# Reading an Antibody Interface, One Mutant at a Time

The target is a helix-hairpin-helix DNA-binding motif class 1 domain-containing protein from unclassified Acidobacteriota.

Target sequence: MVNINSASVAELDALPGIGAKTAALIVEYRQKNGPFKKVEELMNVRGIGEKNFLKLKPQLSIGAAKADQAQQPQR

Starting binder, heavy and light variable domains: VH: EVQLVESGGGLVQPGRSLRLSCAASGFTLSEYTMHWARQVPGKGLEWVSGITGLVGDIEYADSVKGRFAMSRDNAKNSLYLEMNSLRTEDTALYYCAKNIYDDDDVNDRYMDVWGQGTTVTVSS VL: DIQMTQSPSSLSASVGDRVTITCRASQSIYDQLSWYQQKPGKAPKLLINSADTLQSGVPPWFSGSGSGTDFTLTISSLQPEDFATYYCQQNNIFSYTFGQGTKVEIK

In silico complex, binder last:
Amino acid sequence: MVNINSASVAELDALPGIGAKTAALIVEYRQKNGPFKKVEELMNVRGIGEKNFLKLKPQLSIGAAKADQAQQPQR
Amino acid sequence: EVQLVESGGGLVQPGRSLRLSCAASGFTLSEYTMHWARQVPGKGLEWVSGITGLVGDIEYADSVKGRFAMSRDNAKNSLYLEMNSLRTEDTALYYCAKNIYDDDDVNDRYMDVWGQGTTVTVSS
Amino acid sequence: DIQMTQSPSSLSASVGDRVTITCRASQSIYDQLSWYQQKPGKAPKLLINSADTLQSGVPPWFSGSGSGTDFTLTISSLQPEDFATYYCQQNNIFSYTFGQGTKVEIK
Repeated sequence: MVNINSASVAELDALPGIGAKTAALIVEYRQKNGPFKKVEELMNVRGIGEKNFLKLKPQLSIGAAKADQAQQPQR
Repeated sequence: EVQLVESGGGLVQPGRSLRLSCAASGFTLSEYTMHWARQVPGKGLEWVSGITGLVGDIEYADSVKGRFAMSRDNAKNSLYLEMNSLRTEDTALYYCAKNIYDDDDVNDRYMDVWGQGTTVTVSS
Repeated sequence: DIQMTQSPSSLSASVGDRVTITCRASQSIYDQLSWYQQKPGKAPKLLINSADTLQSGVPPWFSGSGSGTDFTLTISSLQPEDFATYYCQQNNIFSYTFGQGTKVEIK
């Protein structure tokens, strides 16, 4: 499970269909808008469409609702 | 021919509710992100809410969150906006709009087809 | 929310003039900006998406440019049918904020 509220750019980049640019946009989104409140909010990030999201969804979690914190990475 | 037709606007008192409808034709509504937007007299355009086509995930502008509820009926190819606890600042011409892309790997948010709008006036 | 500031609020120009309208975002929106035209009594019409991509059927004297925070709509030779109000919209993040509009009047 990858926690999208704490995962690093590198951990996000490792997800299927997520490149480095999109991973950086995920981190930028949660920094600007606060923690994701549900995994579906990931579809507000440019480059993550509904079909890609459905493939990713089983691997995602929101865990603690905190913004990007380097000491809490997800693998 | 892609077409959107809004209805259900009217004059209501503050604190009351109103339900808007948007009938879509010429495309399958559930294949696209759909939006509500409004045009406030003297203030221009404001995005209100959107629903993604496949997943059906809904987002709201902060100004309406908790008061408005967006929904759709795929069998009727129709979109709805339930507006509760209406305020005078909700007075506007309300549009529904189709997003430029269908429900695939692209999540761009550009509103390419708009309806004619339906007027909501909230006045005591 | 990302604030979108259009400039000018209104302008007057003659047929054939080059008109520029600017839109500034309060933070980077990359190329995620659209331009709309709205004539009195009509719904907005999407002219340009992704800062510079003209929609089908839009006259070739319209163009868009910019990235990051500063964007421009250019009407290279204003026609009588181009008087309208023009809006920018940031499309990077909800709530997908619009600029306040620029009214273009024919002198």

Every structure and every effect described here is computed by a structure prediction model, and no experiment has confirmed any of them.

## 1. Heavy G53E, heavy D108E and light F94Y

What happens when CDR-H2 gains a charge at 53, CDR-H3 gets a longer acid at 108, and CDR-L3 gets a hydroxyl at 94?

Result: The mutant underperforms the reference, here the starting design, in silico. In the reference, heavy Gly53 makes a backbone hydrogen bond to target Glu50, light Phe94 packs on target Asn44, and heavy Asp108 has no steady contact. The mutant's pose is too uncertain to read. One inference is that heavy Glu53 brings a negative charge towards the like-charged Glu50. The reference stays.

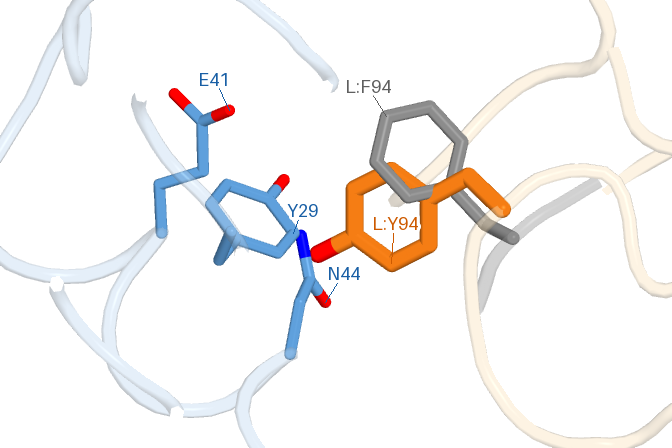
Light F94Y near target Tyr29, Glu41 and Asn44, with the old side chain gray, the new one orange and the target blue. Dashes in these pictures mark polar contacts in a single prediction; a bond that most other predictions lack is treated as absent in the text.

## 2. Heavy G53N, heavy L54T and light Q32N

Can CDR-H2 become more polar at 53 and 54 while CDR-L1 takes a shorter amide at 32?

Result: The modelled interaction gets weaker, and the reference is kept. Heavy Leu54 makes a backbone hydrogen bond to target Glu50 and packs on Glu50 and Leu54; light Gln32 packs on target Arg46. No reliable placement emerges for the replacements. Threonine is smaller and more polar than leucine, so it probably covers target Leu54 less well.

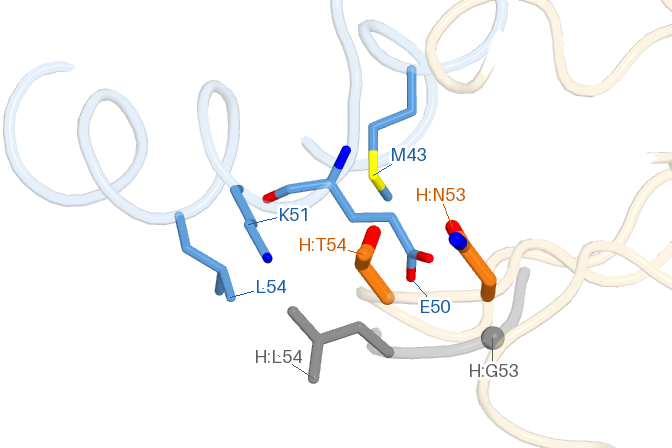
Heavy L54T and heavy G53N near target Met43, Glu50, Lys51 and Leu54.

## 3. Heavy D57F, heavy V106T and light N92L

Does it pay to trade a charge for an aromatic ring at 57 in CDR-H2, alongside replacements at 106 in CDR-H3 and 92 in CDR-L3?

Result: The mutant far outperforms the reference in silico and becomes the new reference. Heavy Asp57 forms a salt bridge with target Lys38 and packs on Glu40. Heavy Phe57 gives up that salt bridge but packs on Lys38, Glu40, Glu41, Met43 and Asn44. Heavy Thr106 and light Leu92 make only light contacts. The ring's larger surface may account for much of the gain, though the three replacements are not separated.

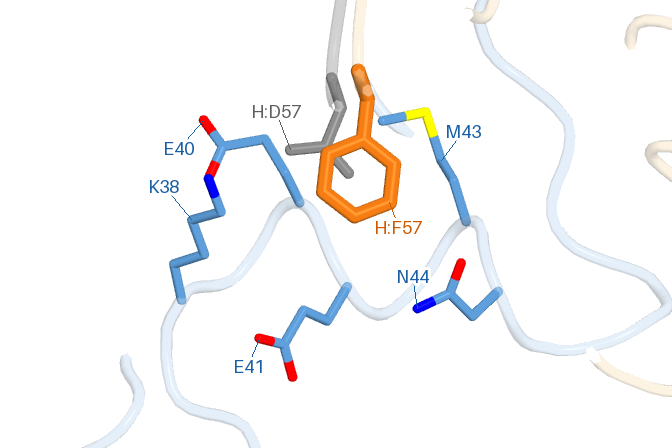
Heavy D57F near target Lys38, Glu40, Glu41, Met43 and Asn44.

## 4. Heavy V55G and light Q27K

What if CDR-H2 loses its side chain at 55 while CDR-L1 gains a positive charge at 27?

Result: This pair is predicted to destabilize the complex strongly, so the reference stands. Heavy Val55 packs on target Met43, Glu50 and Leu54 and adds a backbone hydrogen bond to Glu50; light Gln27 only brushes target Lys32. The mutant's own contacts cannot be read with confidence. Glycine has no side chain to fill the space valine leaves, a likely part of the loss.

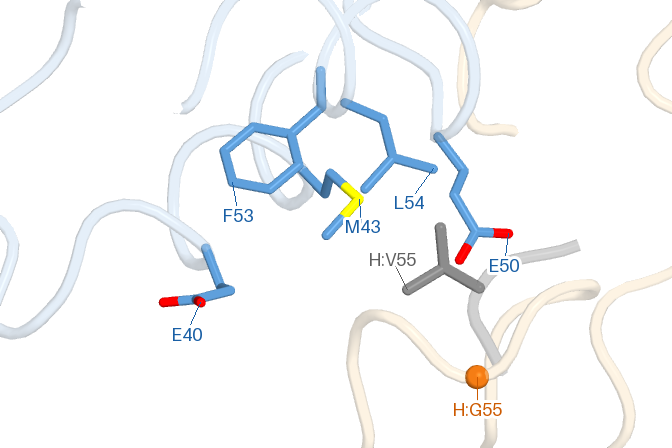
Heavy V55G near target Glu40, Met43, Glu50, Phe53 and Leu54.

## 5. Heavy L54P and light F94Y

Can proline stand in for leucine at 54 in CDR-H2, with tyrosine again at light 94?

Result: A large predicted loss follows, and the reference is unchanged. Heavy Pro54 still packs on target Glu50 but loses the backbone hydrogen bond to it and the packing on Leu54. Nearby, heavy Thr52 also lets go of Glu50. Light Tyr94 keeps phenylalanine's packing on target Tyr29 and Asn44. Proline's rigid ring may disturb a loop that relies on its backbone.

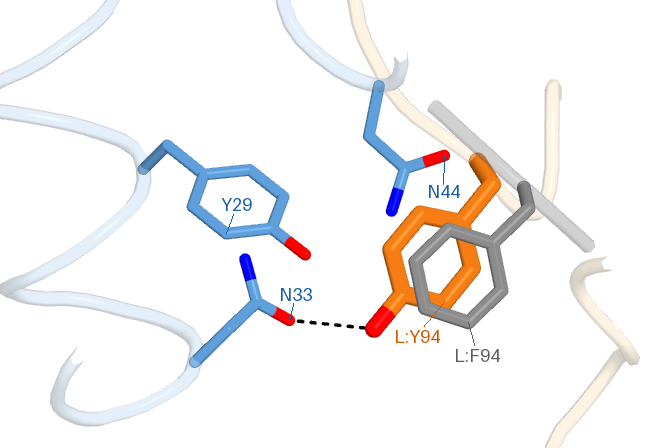
Light F94Y near target Tyr29, Asn33 and Asn44.

## 6. Heavy G56L, heavy D104E and heavy D108Y

Does extra bulk at 56 in CDR-H2 help, combined with a longer acid at 104 and an aromatic at 108 in CDR-H3?

Result: The mutant falls far below the reference in silico, and the reference remains. Heavy Leu56 gains a backbone hydrogen bond to target Glu50 and packs on Glu50 and Leu54. Its neighbors pay: heavy Leu54 loses target Leu54, and heavy Val55 loses Met43 and its bond to Glu50. Heavy Glu104 keeps the salt bridge with target Lys51, while heavy Tyr108 swaps one with Arg46 for packing. Leucine's bulk at 56 probably displaces its neighbors.

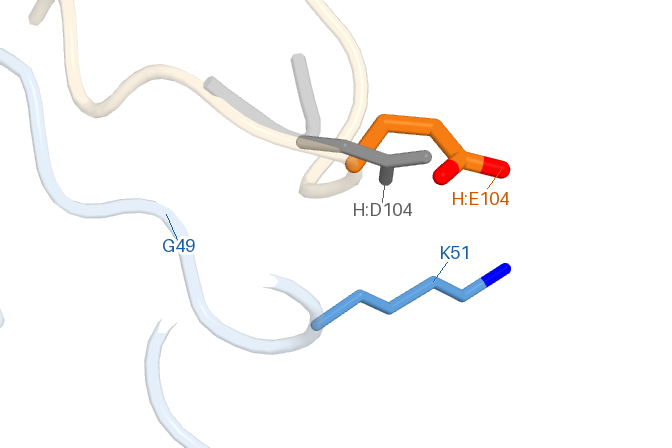
Heavy D104E near target Gly49 and Lys51.

## 7. Heavy D105H, heavy N107M and heavy R109Q

How does CDR-H3 respond to three simultaneous replacements, including a long nonpolar chain at 107?

Result: The combination is predicted to be very damaging, and the reference holds. Heavy Asn107 hydrogen-bonds through its side chain to the backbone of target Met43, Val45, Gly47 and Ile48, and packs on Ile48. Heavy Asp105 and Arg109 have only glancing contacts. The mutant's pose is not dependable. Methionine is longer than asparagine and may crowd this spot.

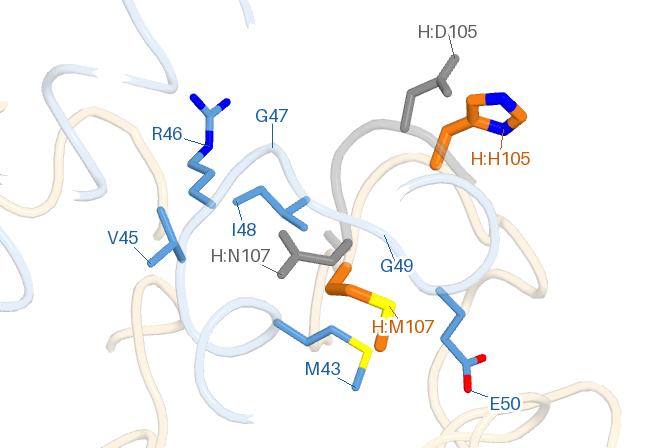
Heavy N107M and heavy D105H near target Met43, Val45, Arg46, Gly47, Ile48, Gly49 and Glu50.

## 8. Heavy D105S, heavy N107H and heavy R109L

Would histidine serve better at 107, with serine at 105 and leucine at 109?

Result: The modelled interaction gets much weaker, leaving the reference in place. Heavy His107 bonds only to the backbone of target Met43, on which it also packs; heavy Ser105 grazes Gly47, and heavy Leu109 has no steady contact. Farther off, heavy Asp104 loses its salt bridge with target Lys51, and light Tyr30 its hydrogen bond to Glu28. Histidine's larger ring may fit poorly where asparagine sat.

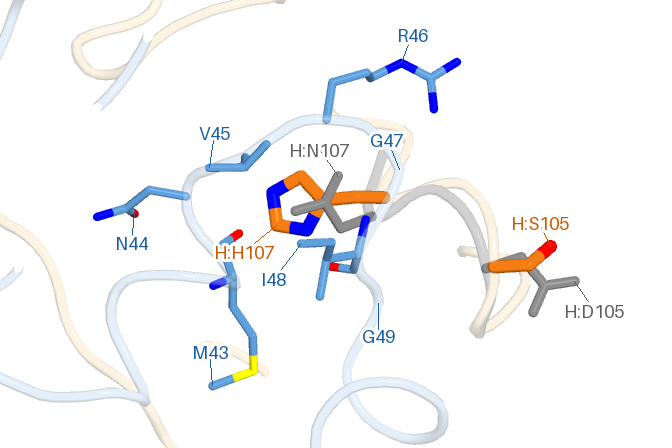
Heavy N107H and heavy D105S near target Met43, Asn44, Val45, Arg46, Gly47, Ile48 and Gly49.

## 9. Heavy T106I, heavy D108N and light L92W

Can a large aromatic at 92 in CDR-L3 compensate for a lost charge at 108 in CDR-H3, with isoleucine at 106?

Result: The mutant is predicted to destabilize the complex, so the reference carries on. Light Trp92 packs on target Leu25 and Arg46, where leucine made only light contacts. Heavy Asn108, however, loses the salt bridge with target Arg46, and heavy Phe57 no longer packs on Asn44. Asparagine is neutral, so the lost charge pairing is a plausible cost.

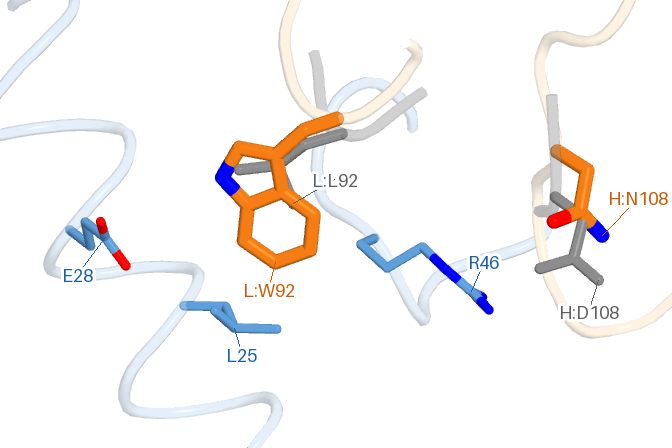
Light L92W and heavy D108N near target Leu25, Glu28 and Arg46.

## 10. Heavy L54Y, light Y30W and light F94W

Do larger aromatics at three contact positions strengthen the interface?

Result: They bring a large predicted loss, and the reference stays put. Heavy Tyr54 keeps leucine's contacts with target Glu50 and Leu54. Light Trp30 packs on Lys21 and Leu25 but drops tyrosine's hydrogen bond to Glu28; light Trp94 trades packing on Tyr29 for Asn33 and gains a backbone bond with Asn44. Heavy Asp104 also loses its salt bridge with target Lys51. Crowding is possible, but these contacts do not explain so large a loss.

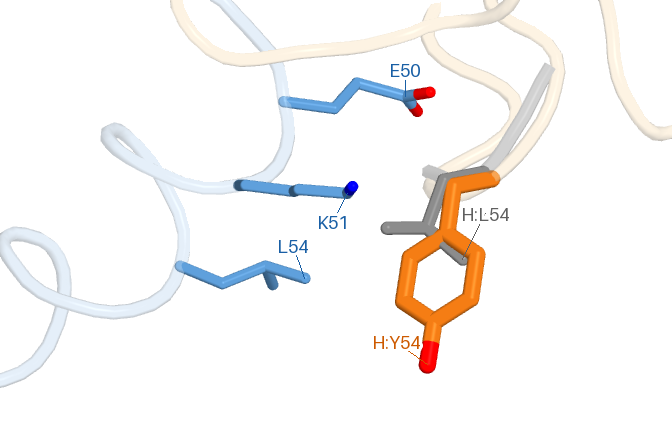
Heavy L54Y near target Glu50, Lys51 and Leu54.

## 11. Heavy L54F and light F94H

What about phenylalanine at heavy 54 and a more polar ring at light 94?

Result: The mutant underperforms in silico, and the reference is retained. Heavy Phe54 reproduces leucine's contacts with target Glu50 and Leu54. Light His94 still packs on target Tyr29 but loses Asn44. Histidine's smaller, more polar ring may pack less well here than phenylalanine's.

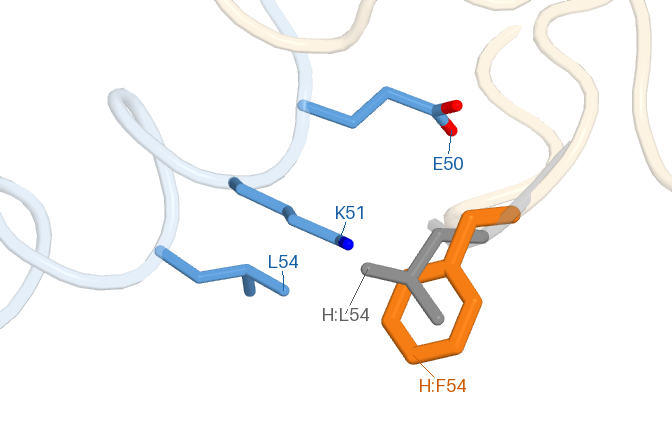
Heavy L54F near target Glu50, Lys51 and Leu54.

## 12. Heavy F57A and heavy R109S

How much rests on the aromatic ring at heavy 57, if it shrinks to alanine while 109 becomes serine?

Result: The pair is predicted to be severely damaging, and the reference survives. Heavy Phe57 packs on target Lys38, Glu40, Glu41, Met43 and Asn44, whereas heavy Arg109 merely skims Met43. The mutant has no trustworthy pose. Alanine is far too small to cover the same surface, which probably matters more than the change at 109.

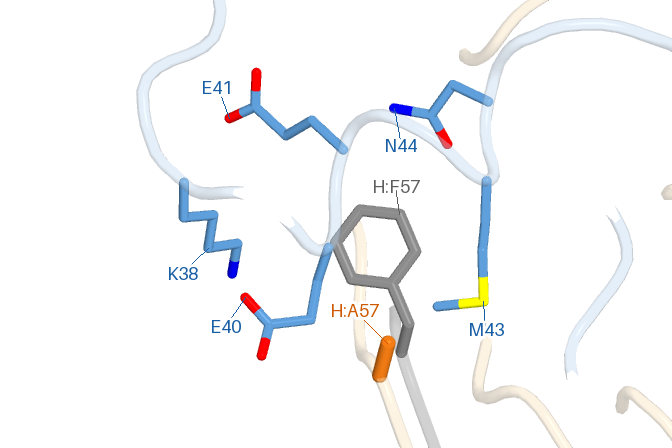
Heavy F57A near target Lys38, Glu40, Glu41, Met43 and Asn44.

## 13. Heavy D104S and light L92W

Can the acid at 104 in CDR-H3 go if tryptophan sits at light 92?

Result: The swap is predicted to be tolerated, with practically no change, and the reference is not replaced. Heavy Ser104 still packs on target Lys51 but loses the salt bridge. Light Trp92 packs on target Leu25 and Arg46 and adds a backbone hydrogen bond to Arg46. Heavy Phe57 loses Lys38. The light-chain gains may offset the lost charge pairing.

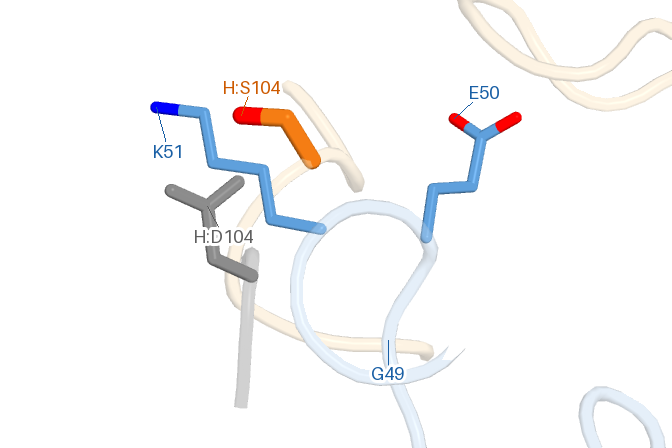
Heavy D104S near target Gly49, Glu50 and Lys51.

## 14. Heavy L54V and light I93R

Does a shorter nonpolar chain at heavy 54 work beside a positive charge at light 93?

Result: A predicted loss, so the reference remains. Heavy Val54 keeps its contacts with target Glu50 but misses Leu54. Light Arg93 still packs on target Tyr29, loses Asn44 and lies close to the like-charged Lys32. Light Asp31 gains a salt bridge with target Arg46, while heavy Asp104 and Asp108 lose theirs with Lys51 and Arg46. Repulsion between Arg93 and Lys32 is a likely contributor.

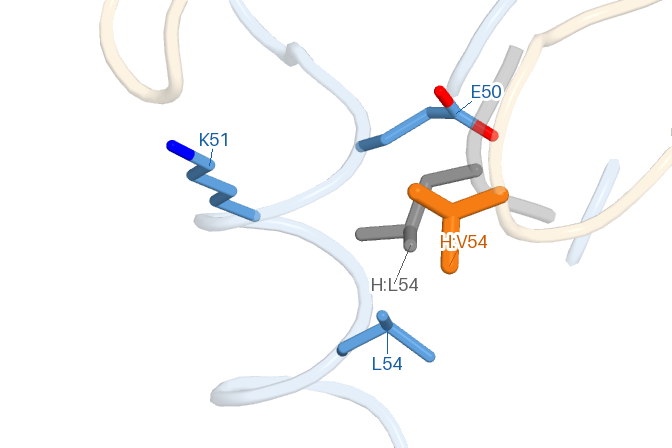
Heavy L54V near target Glu50, Lys51 and Leu54.

## 15. Heavy L54I and heavy N107G

What follows from reshaping the nonpolar chain at 54 and removing the side chain at 107?

Result: The mutant outperforms the reference in silico and takes its place. Heavy Ile54 keeps the backbone bond to target Glu50 and the packing on it, but not the packing on Leu54. Heavy Gly107 gives up asparagine's hydrogen bonds and only touches Arg46, Ile48 and Gly49 lightly. Light Leu92 now packs on Arg46. On balance the contacts thin out, so they do not explain the gain.

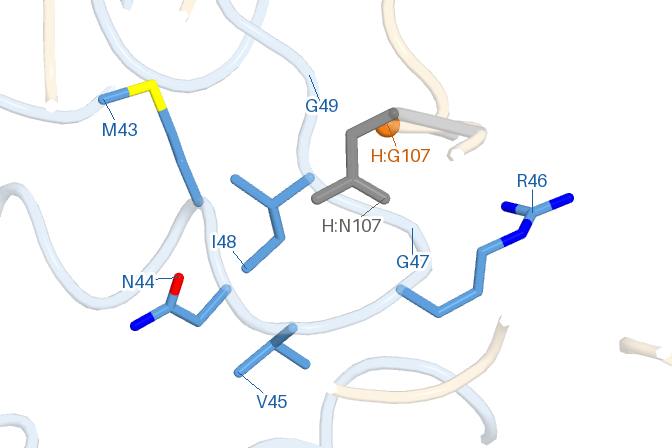
Heavy N107G near target Met43, Asn44, Val45, Arg46, Gly47, Ile48 and Gly49.

## 16. Heavy L29F and heavy I58T

Can replacements at 29 in CDR-H1 and 58 in CDR-H2 matter when neither residue steadily touches the target?

Result: They are predicted to stabilize the complex, and this mutant becomes the reference. Neither new side chain reaches the target. Elsewhere, heavy Ile54 packs on target Leu54 and light Tyr30 regains its hydrogen bond to Glu28, while heavy Thr52 stops packing on Glu50. The effect is presumably indirect, through the binder's own shape.

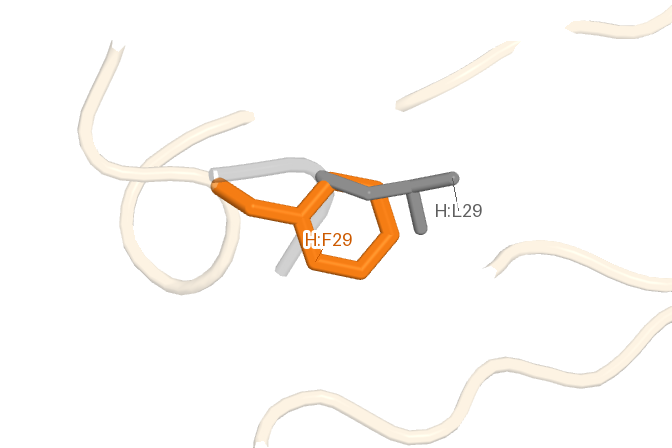
Heavy L29F, with no target residue close enough to be drawn.

## 17. Heavy G53A, heavy I54L and heavy F57S

Can CDR-H2 accept alanine at 53, leucine back at 54 and serine at 57?

Result: The modelled interaction weakens greatly, and the reference stands. Heavy Ala53 keeps the backbone hydrogen bond to target Glu50, and heavy Leu54 matches isoleucine's contacts. Heavy Ser57, though, only grazes Glu40 and Met43. Serine is small and polar, so losing the ring's broad packing is the likeliest cause.

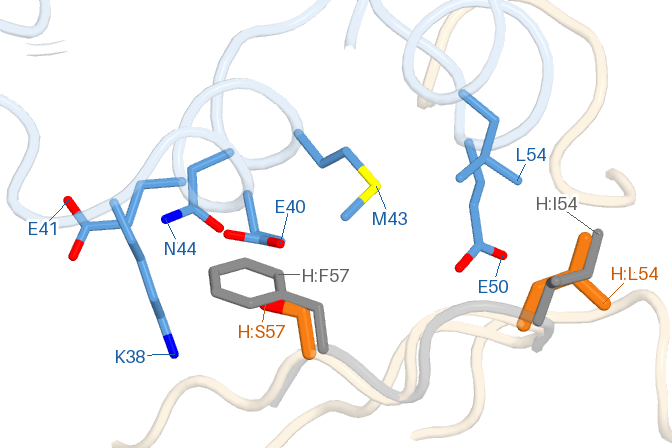
Heavy F57S and heavy I54L near target Lys38, Glu40, Glu41, Met43, Asn44, Glu50 and Leu54.

## The best design

The best-ranked design is the mutant from trial 16, with a large predicted gain over the start. It carries heavy L29F, L54I, D57F, I58T, V106T and N107G, and light N92L.

Final binder, heavy and light variable domains: VH: EVQLVESGGGLVQPGRSLRLSCAASGFTFSEYTMHWARQVPGKGLEWVSGITGIVGFTEYADSVKGRFAMSRDNAKNSLYLEMNSLRTEDTALYYCAKNIYDDDDTGDRYMDVWGQGTTVTVSS VL: DIQMTQSPSSLSASVGDRVTITCRASQSIYDQLSWYQQKPGKAPKLLINSADTLQSGVPPWFSGSGSGTDFTLTISSLQPEDFATYYCQQNLIFSYTFGQGTKVEIK

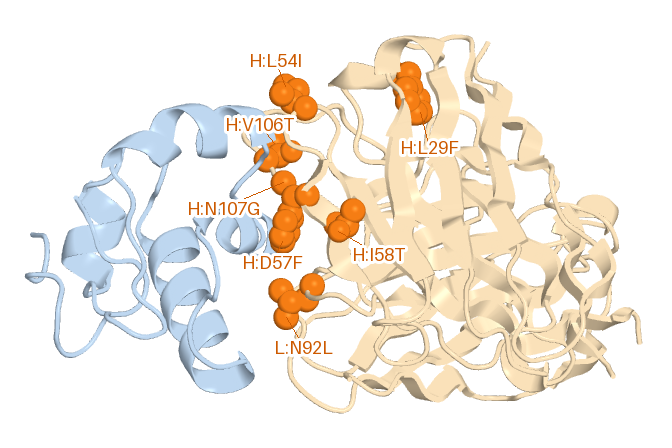
The whole final complex, target pale blue and binder pale orange, with side chains that differ from the start as orange spheres.

## What this target wants from a binder

The predictions favor a CDR-H2 that meets target Glu50 through its backbone and covers Met43 and Leu54 with nonpolar side chains. Heavy 57 gives the clearest lesson: a large aromatic suits it, while alanine and serine both appear in heavily losing mutants. Isoleucine at 54 and valine at 55 fit the final interface; proline at 54 and glycine at 55 look risky, though each came with a second replacement. Glycine at 53 is the safest choice seen.

In CDR-H3, small glycine at 107 is favored over methionine or histidine, with its partners' influence unresolved. An acid at 104 or 108 can pair with target Lys51 or Arg46, but serine at 104 is tolerated alongside light Trp92.

On the light chain, Tyr30 serves target Leu25 and Glu28, and Phe94 packs on Asn44; tyrosine, tryptophan and histidine at 94 appear only in losing combinations. A nonpolar residue at 93 suits Tyr29, and positive charge near Lys32 is best avoided.